# Designing an antibody Fv against ribonuclease Z

The target is a protein from a Flavobacteriales bacterium annotated as ribonuclease Z, possibly just one domain of it. The site takes in several helices, a short strand and neighbouring loops, with a mix of hydrophobic and charged side chains.

Target sequence: MKIEHSENFVIVKKDTNQLENFIISLETKINNQLRDKNMIIDLLDFSELTSDLLKLFLKLIVICQKSNNSFVIVNNHINLNEVSDEMMVVPTIQEAKDIVEMEIIERELGM

Starting Fv: VH: QVQLLESGAVLARPGTSVKISCKASGFIFSYSTIHWVKQRPGQGLEWIGGNNLFYGIIMYDPKFQGRVTITADTSTSTVFMELSSLRSEDTAVYYCARSAYFRLAYWGQGTLVTVSS VL: DIQMTQSPSSLSASVGDRVTITCKASQDIDKLLSWYQQKPEKAPKSLIYYADLLADGVPSRFSGSGSGTDYTLTISSLQPEDFATYYCLQSLERPYTFGGGTKVEIK

Co-folded model of the target and the binder:
């Protein structure tokens, strides 16, 4: 996995790992090195992503939510009508950045 | 200070339509999902549908599909629910609610619709 | 559609009692279950989400548990302000479905 740090978030790209192994590694990092970070998960290279496979991220979303941090998935292959309302999936990295910045603002205004 | 302010109570005749508004403030409207929930007098809660404003996806419970139209006006941060061909069983309080963090986190005060017989 | 069977439909308890309310889903809902408190003539209020996480400002006497199809709301020591109707909601699949509700009456 490849990690890019920015001021308000980190971008984690899935490169060659199987999805399940990627999720296990990501969970370890979220609980340690990437604790309390807003997360953008770059899955643009994963064309086989389905709504059932997205459910593997639920635990990670909950971990980030408990620390008041964003969790945004980037993929442009999935049918958005099939995405759970608990998940934020966008087709581009820039849209993910915009969402994170907006959620930071909302946390400061609306709690 | 997230707020959802619904339009006032409505008295309607059978066979007509009603359009309820839900004005949002305190959050970024275009990145939210607004749900509608029905509660008949003395009864439980029933999900009607929702508007995922971010994806542009409108959702309906099949029981209401064909009679309910959910719309939004982003310039006024307002979601609408229109219910047509009103019947006596449509007498209910209608809530709008914003989802957040795996729950319906914020609720409007409710709009009472009374369908006169 | 996922059916939510909530029990009991009503109960009476004394201040200080431990109260347990259950919801059973017709299929595994992956902990995508939330609990709501509603007082008469008021909008519902979120209590618990993701089966066991407390919403902000909710007293610690409220707790949730469960996985798969079976979920529980517990009030560890019932207070007078806990007189209300409680609902579960599954949000795994559309249409989202509420349980039938549990009215808690304080003796």
């Amino acid at each position: 996995m490849k990690i890019e740090h920015s001021e308000n978030f980190v971008i984690v790209k899935k490169d060659t790992n199987q999805l399940e192994n990627f999720i296990i590694s990501l969970e370890t990092k979220i609980n340690n090195q990437l604790r309390d970070k807003n997360m953008i998960i770059d899955l643009l290279d994963f064309s086989e992503l389905t709504s059932d496979l997205l459910k593997l991220f639920l635990k990670l979303i909950v971990i980030c939510q408990k620390s008041n941090n964003s969790f945004v998935i980037v993929n442009n292959h999935i049918n958005l009508n099939e995405v759970s309302d608990e998940m934020m999936v966008v087709p581009t990295i820039q849209e993910a950045k915009d969402i994170v910045e907006m959620e930071i603002i909302e946390r400061e205004l609306g709690m | 200070q997230v707020q959802l302010l619904e339009s006032g109570a409505v008295l309607a005749r059978p066979g007509t339509s009603v359009k309820i508004s839900c004005k949002a403030s305190g959050f970024i409207f275009s990145y939210s999902t607004i749900h509608w929930v029905k509660q008949r007098p003395g009864q439980g809660l029933e999900w009607i549908g929702g508007n995922n404003l971010f994806y542009g996806i409108i959702m309906y419970d099949p029981k209401f599909q064909g009679r309910v139209t959910i719309t939004a006006d982003t310039s006024t941060s307002t979601v609408f629910m229109e219910l047509s061909s009103l019947r006596s069983e449509d007498t209910a309080v209608y809530y709008c609610a914003r989802s957040a963090y795996f729950r319906l986190a914020y609720w409007g005060q409710g709009t009472l619709v009374t369908v006169s017989s | 559609d996922i059916q939510m069977t909530q029990s009991p439909s009503s109960l009476s308890a004394s201040v200080g009692d431990r109260v347990t309310i259950t919801c059973k889903a017709s299929q595994d809902i992956d902990k995508l279950l939330s609990w709501y408190q509603q007082k008469p003539e008021k909008a519902p209020k979120s209590l618990i989400y993701y089966a066991d996480l407390l919403a902000d400002g909710v007293p610690s006497r409220f707790s949730g548990s469960g996985s798969g199809t079976d979920y529980t709301l517990t009030i560890s020591s019932l207070q007078p302000e806990d007189f209300a109707t409680y609902y579960c909601l599954q949000s795994l699949e559309r249409p989202y479905t509420f349980g039938g509700g549990t009215k808690v009456e304080i003796k």

Every structure and binding outcome here comes from a predictive model, with no assay behind it. Binder residues are marked HC (heavy chain) or LC (light chain) and numbered sequentially along each chain, not by an antibody scheme; unmarked residues are the target's. Each round edits the parent, meaning the best design so far.

## The heavy-chain loops and their neighbours

Round 1 changes HC isoleucine 28 to lysine and HC isoleucine 57 to glutamine, and predicted binding is reduced. HC Lys28 keeps the packing on Met102 and Glu106 and the backbone hydrogen bond to Glu106, but forms no salt bridge. HC Gln57 trades packing on Leu80 and Asn81 for a hydrogen bond to the Asn81 backbone. Lost hydrophobic contact may be the cost, though neither edit is tested alone. The parent stays.

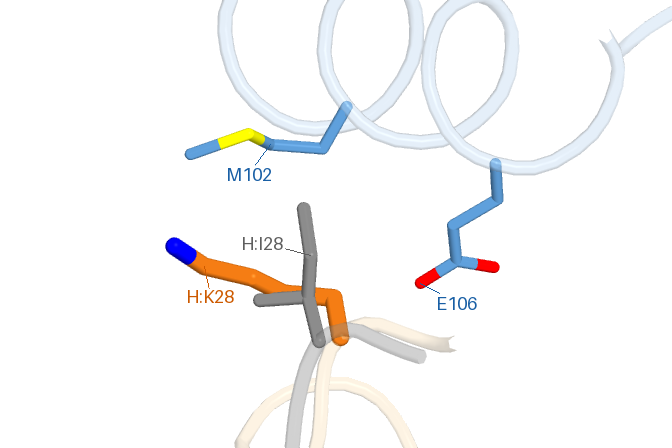
HC isoleucine 28 to lysine beside Met102 and Glu106, with the old side chain gray, the new one orange and target residues blue. Throughout, dashed lines are the polar contacts of just the one model drawn; the text follows the consensus of the predictions, so the two can differ.

In round 2, HC leucine 53 to phenylalanine and HC tyrosine 101 to leucine leave predicted binding unchanged. HC position 53 has no steady target contact either way, and HC Leu101 packs on Gln65 as the tyrosine does, suggesting that this contact needs no ring. Neither edit is kept.

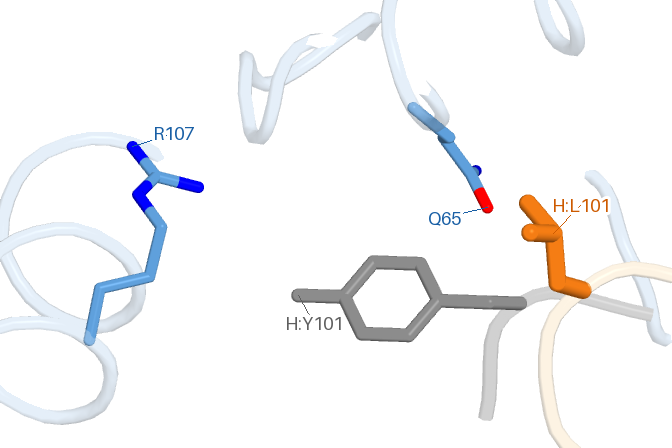
HC tyrosine 101 to leucine, with Gln65 and Arg107.

Round 3 pairs HC arginine 103 to glutamate with LC leucine 32 to tyrosine, which is predicted to be severely damaging. In the parent, HC Arg103 only grazes Gln65, while LC Leu32 packs on Leu58 and Glu86. The variant cannot be placed reliably on the target, so its contacts explain nothing. Charge reversal near an acidic surface and crowding by the ring are both possible causes. Both edits are dropped.

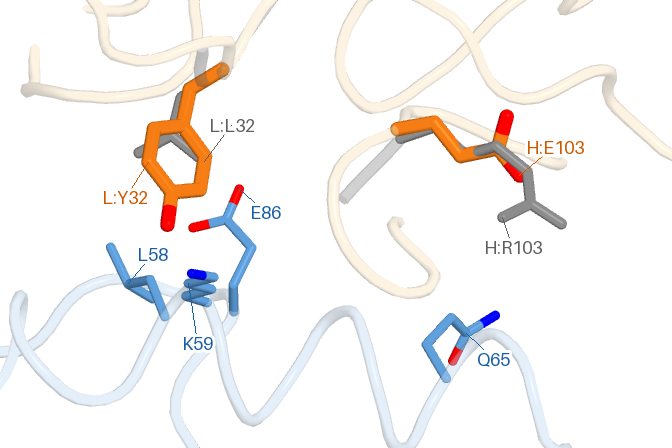
LC leucine 32 to tyrosine and HC arginine 103 to glutamate, with Leu58, Lys59, Gln65 and Glu86.

Round 4 tries HC tyrosine 101 to arginine alone, and it is predicted to be tolerated, with no gain. The arginine packs on Gln65 but finds no hydrogen-bond partner, and neighbouring HC Phe102 loses touch with Leu58. The parent keeps its tyrosine.

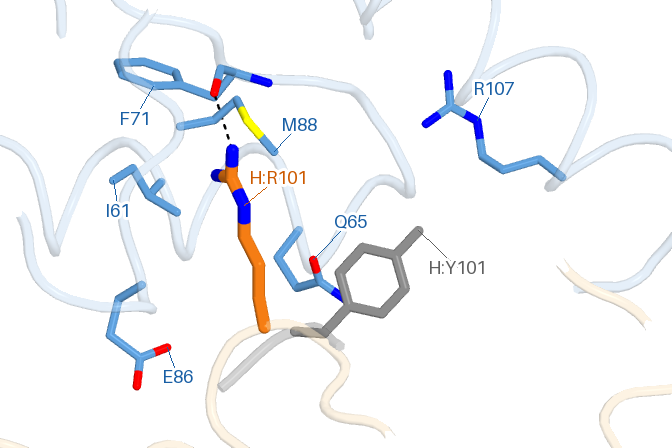
HC tyrosine 101 to arginine, with nearby residues including Ile61, Gln65 and Glu86.

## Asp85 and the helix from Lys55 to Lys66

With HC threonine 33 to alanine and LC leucine 92 to aspartate, round 5 is predicted to bind more tightly. LC Asp92 turns simple packing on Lys55 into a salt bridge. HC Ala33 packs on Asp85, where the threonine has no steady contact, and HC His35, HC Asn52 and HC Ser99 all gain hydrogen bonds to that aspartate. The smaller residue may let the carboxylate settle among these donors, although the credit cannot be split between the edits. This design becomes the parent.

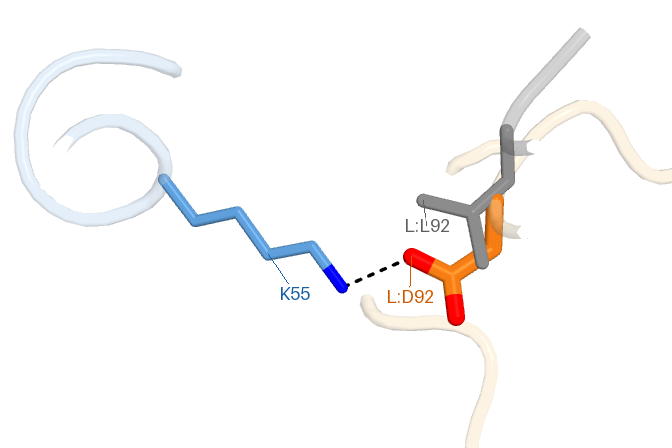
LC leucine 92 to aspartate, next to Lys55.

Round 6, HC phenylalanine 54 to threonine plus HC phenylalanine 102 to isoleucine, is predicted to destabilize the complex greatly. HC Phe54 in CDR-H2 covers Met88, Val90 and Ile99; threonine reaches only Met88. HC Phe102 in CDR-H3 lies against Leu58, Ile61, Val62, Gln65 and Glu86; isoleucine retains only Glu86. The shorter, branched side chains seem unable to span these hydrophobic patches, and both edits are discarded.

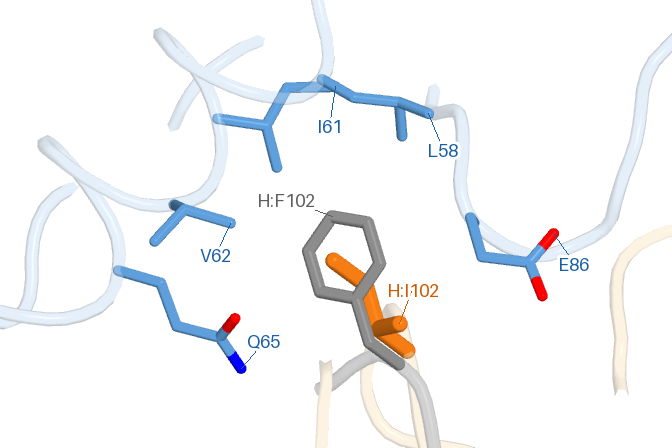
HC phenylalanine 102 to isoleucine, with Leu58, Ile61, Val62, Gln65 and Glu86.

Round 7 takes HC tyrosine 31 to tryptophan and LC leucine 32 to phenylalanine, and predicted binding falls sharply. HC Trp31 keeps Ile99 and Met102 and adds Glu103, while LC Phe32 keeps Leu58 and adds Lys55. Only the contact between HC Phe102 and Gln65 disappears, too little to explain the drop. As in round 3, a ring at LC position 32 accompanies a large loss, so bulk there is suspect but unproven. The parent is retained.

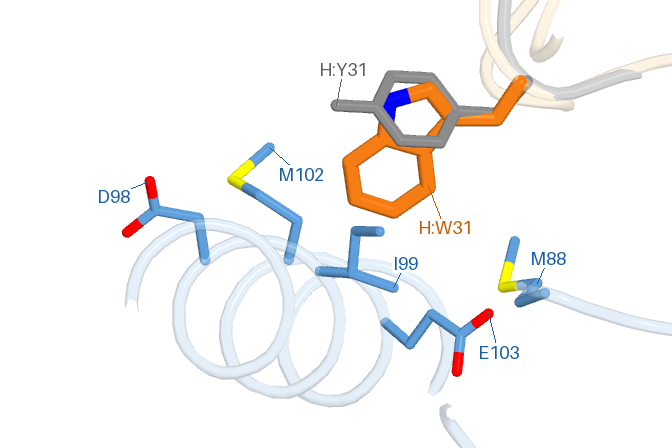
HC tyrosine 31 to tryptophan, with Ile99, Met102 and Glu103.

## Around the Met88 strand and Gln65

Round 8 combines HC tyrosine 55 to leucine with HC arginine 103 to lysine, and predicted binding is about the same. HC Tyr55 packs on Leu80 and Val83 and hydrogen-bonds to the backbone of Met87 and Val89; leucine keeps just Leu80. HC Lys103 conserves the charge and brushes Gln65. New contacts elsewhere, including a salt bridge from LC Arg94 to Asp85, may offset the losses. Neither edit carries forward.

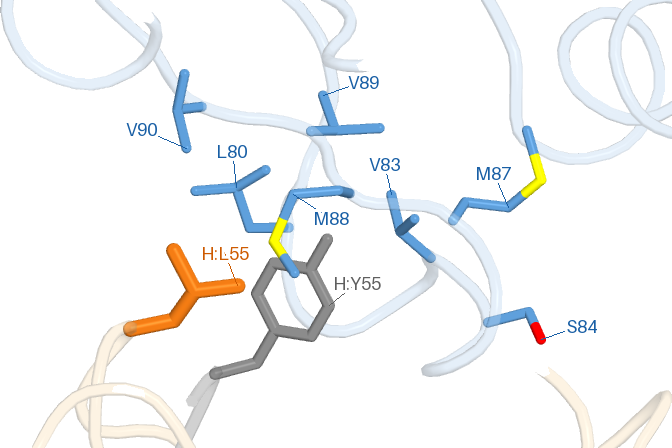
HC tyrosine 55 to leucine, with Leu80, Val83, Met87 and Val89.

In round 9, HC tyrosine 55 to glutamate and HC tyrosine 101 to alanine are predicted to bind far more weakly. HC Glu55 touches only Leu80, like the tolerated leucine, but brings negative charge toward the acidic loop holding Asp85 and Glu86. HC Ala101 gains a backbone hydrogen bond to Glu86 but gives up packing on Gln65. Either change could be responsible, and the parent stands.

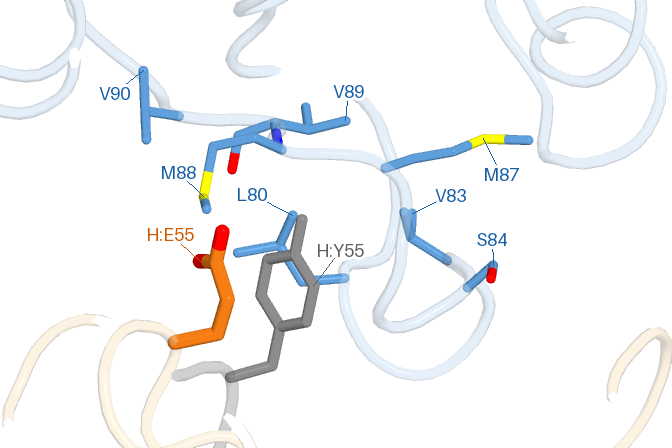
HC tyrosine 55 to glutamate, with Leu80, Val83, Met87 and Val89.

Predicted binding holds steady in round 10, with HC tyrosine 55 to lysine and LC leucine 53 to valine. HC Lys55 loses the tyrosine's packing but still hydrogen-bonds to the Met87 backbone, and LC Val53 packs on Lys66 as the leucine does. Three hydrogen bonds to Asp85 vanish, perhaps balanced by the returning LC Arg94 salt bridge and new contacts from HC Tyr101 to Ile61 and Glu103. The edits are not adopted.

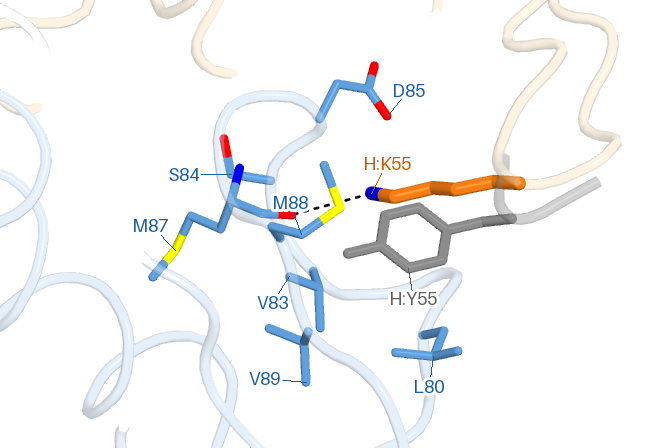
HC tyrosine 55 to lysine, with Leu80, Val83, Asp85 and Met87.

Round 11 joins HC tyrosine 101 to alanine with LC tyrosine 50 to arginine, a pair predicted to be very damaging. HC Ala101 again swaps Gln65 packing for a backbone bond to Glu86. LC Arg50 keeps Val62 but loses Leu58, and puts positive charge by a lysine-rich helix. Both designs containing HC Ala101 fare badly, which suggests that this position needs a substantial side chain, though the alanine never appears alone. Both edits are left behind.

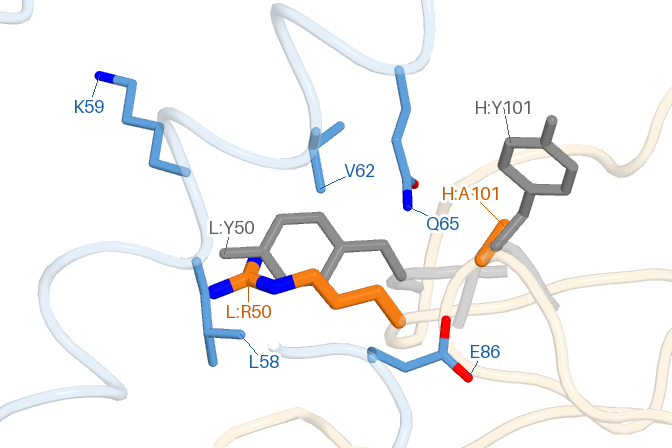
LC tyrosine 50 to arginine and HC tyrosine 101 to alanine, with Leu58, Val62, Gln65 and Glu86.

## The acidic loop and the outer contacts

Round 12 changes HC serine 99 to asparagine and LC leucine 53 to asparagine, and is predicted to stabilize the complex. HC Ser99 engages only Asp85, whereas the longer amide hydrogen-bonds to both Asp85 and Glu86. LC Asn53 replaces packing on Lys66 with a hydrogen bond. Each plausibly gives a charged group a better polar partner, and the pair goes forward together as the new parent.

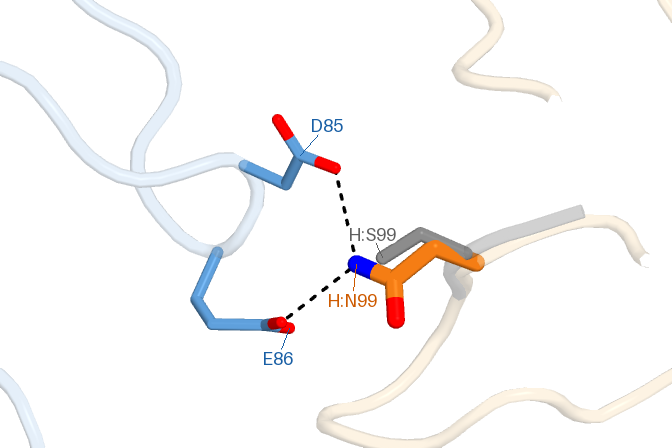
HC serine 99 to asparagine, with Asp85 and Glu86.

HC alanine 33 to methionine, alone in round 13, leaves predicted binding where it is. Methionine packs on Asp85, which the alanine in this parent hardly reaches. Asp85 loses its hydrogen bonds from HC His35 and HC Asn52 but picks up LC Arg94 and LC Tyr96. This looks like an even exchange of partners, and the alanine stays.

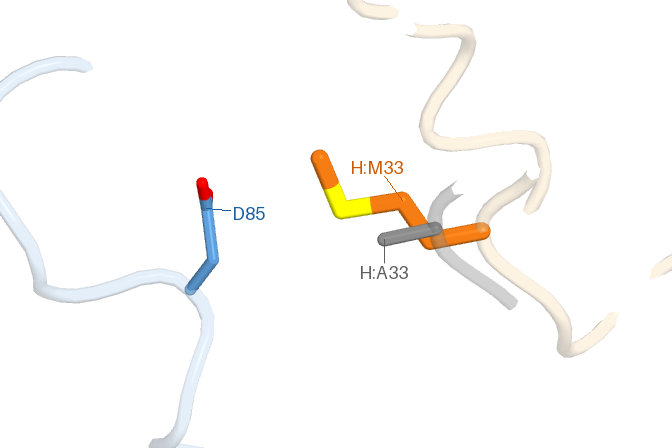
HC alanine 33 to methionine, beside Asp85.

Round 14 revisits HC tyrosine 101 to arginine, and predicted binding is improved. The arginine preserves the packing on Gln65 and adds hydrogen bonds to the Gln65 backbone and to Asn68. The same edit is neutral in round 4, so the four edits adopted since may position the loop to let the guanidinium group reach these partners. It joins the parent.

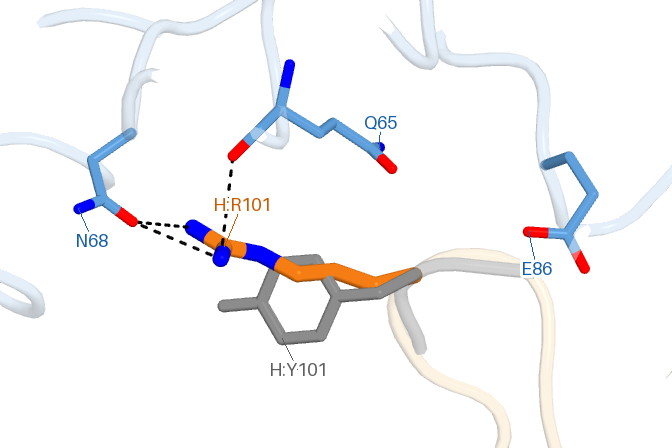
HC tyrosine 101 to arginine, with Gln65, Asn68 and Glu86.

Round 15, HC tyrosine 31 to glycine with HC tyrosine 55 to asparagine, is predicted to bind more weakly. HC Gly31 abandons Ile99 and Met102 and only skims Met88. HC Asn55 scarcely meets Leu80 and loses Val83 and the backbone hydrogen bonds. Since leucine and lysine are tolerated at HC position 55, the missing ring at HC position 31 may matter more, though that is not isolated. The parent is unchanged.

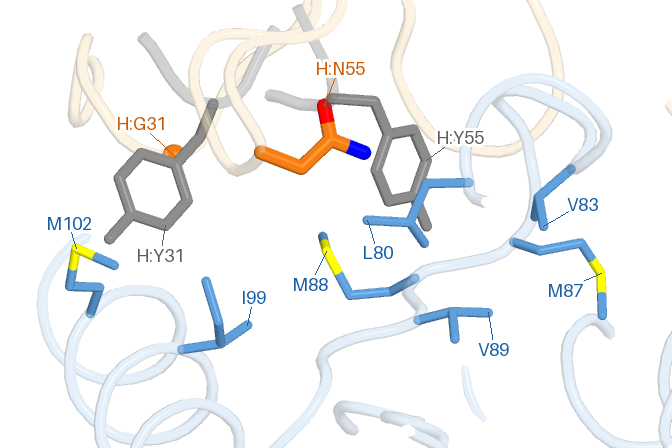
HC tyrosine 55 to asparagine and HC tyrosine 31 to glycine, with Leu80, Val83, Met88, Ile99 and Met102.

## What this target wants from a binder

The best design is the one from round 14, carrying HC Ala33, HC Asn99, HC Arg101, LC Asn53 and LC Asp92. It is predicted to bind far more tightly than the starting Fv, with a confidently modelled interface.

Its sequence: VH: QVQLLESGAVLARPGTSVKISCKASGFIFSYSAIHWVKQRPGQGLEWIGGNNLFYGIIMYDPKFQGRVTITADTSTSTVFMELSSLRSEDTAVYYCARNARFRLAYWGQGTLVTVSS VL: DIQMTQSPSSLSASVGDRVTITCKASQDIDKLLSWYQQKPEKAPKSLIYYADNLADGVPSRFSGSGSGTDYTLTISSLQPEDFATYYCLQSDERPYTFGGGTKVEIK

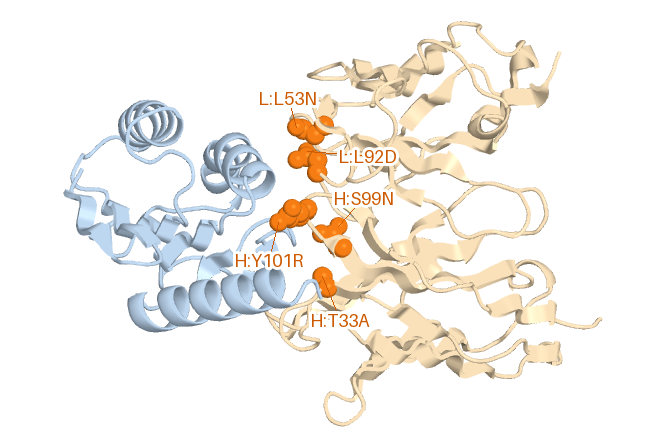
The whole final complex, with the target pale blue, the binder pale orange and side chains that differ from the start as orange spheres.

The predictions favor aromatic cover on the hydrophobic patches: HC Phe102 on Leu58, Ile61 and Val62, with LC Tyr50 alongside; HC Phe54 on Met88, Val90 and Ile99; and HC Tyr31 on Ile99 and Met102. HC Ile28 and HC Ile57 add aliphatic packing on Met102 and Leu80.

Around that core, they favor matched polar partners: HC His35, HC Asn52 and HC Asn99 as donors to Asp85 and Glu86, an aspartate at LC position 92 for Lys55, and an amide at LC position 53 for Lys66. Arginine at HC position 101 serves Gln65 and Asn68, with a benefit that depends on the surrounding design.

The predictions disfavor shrinking the aromatics at HC positions 31, 54 and 102, alanine at HC position 101, rings at LC position 32, tryptophan at HC position 31, glutamate at HC position 55 or 103, and arginine at LC position 50. All these warnings come from paired edits, so each marks a likely liability rather than an isolated cause.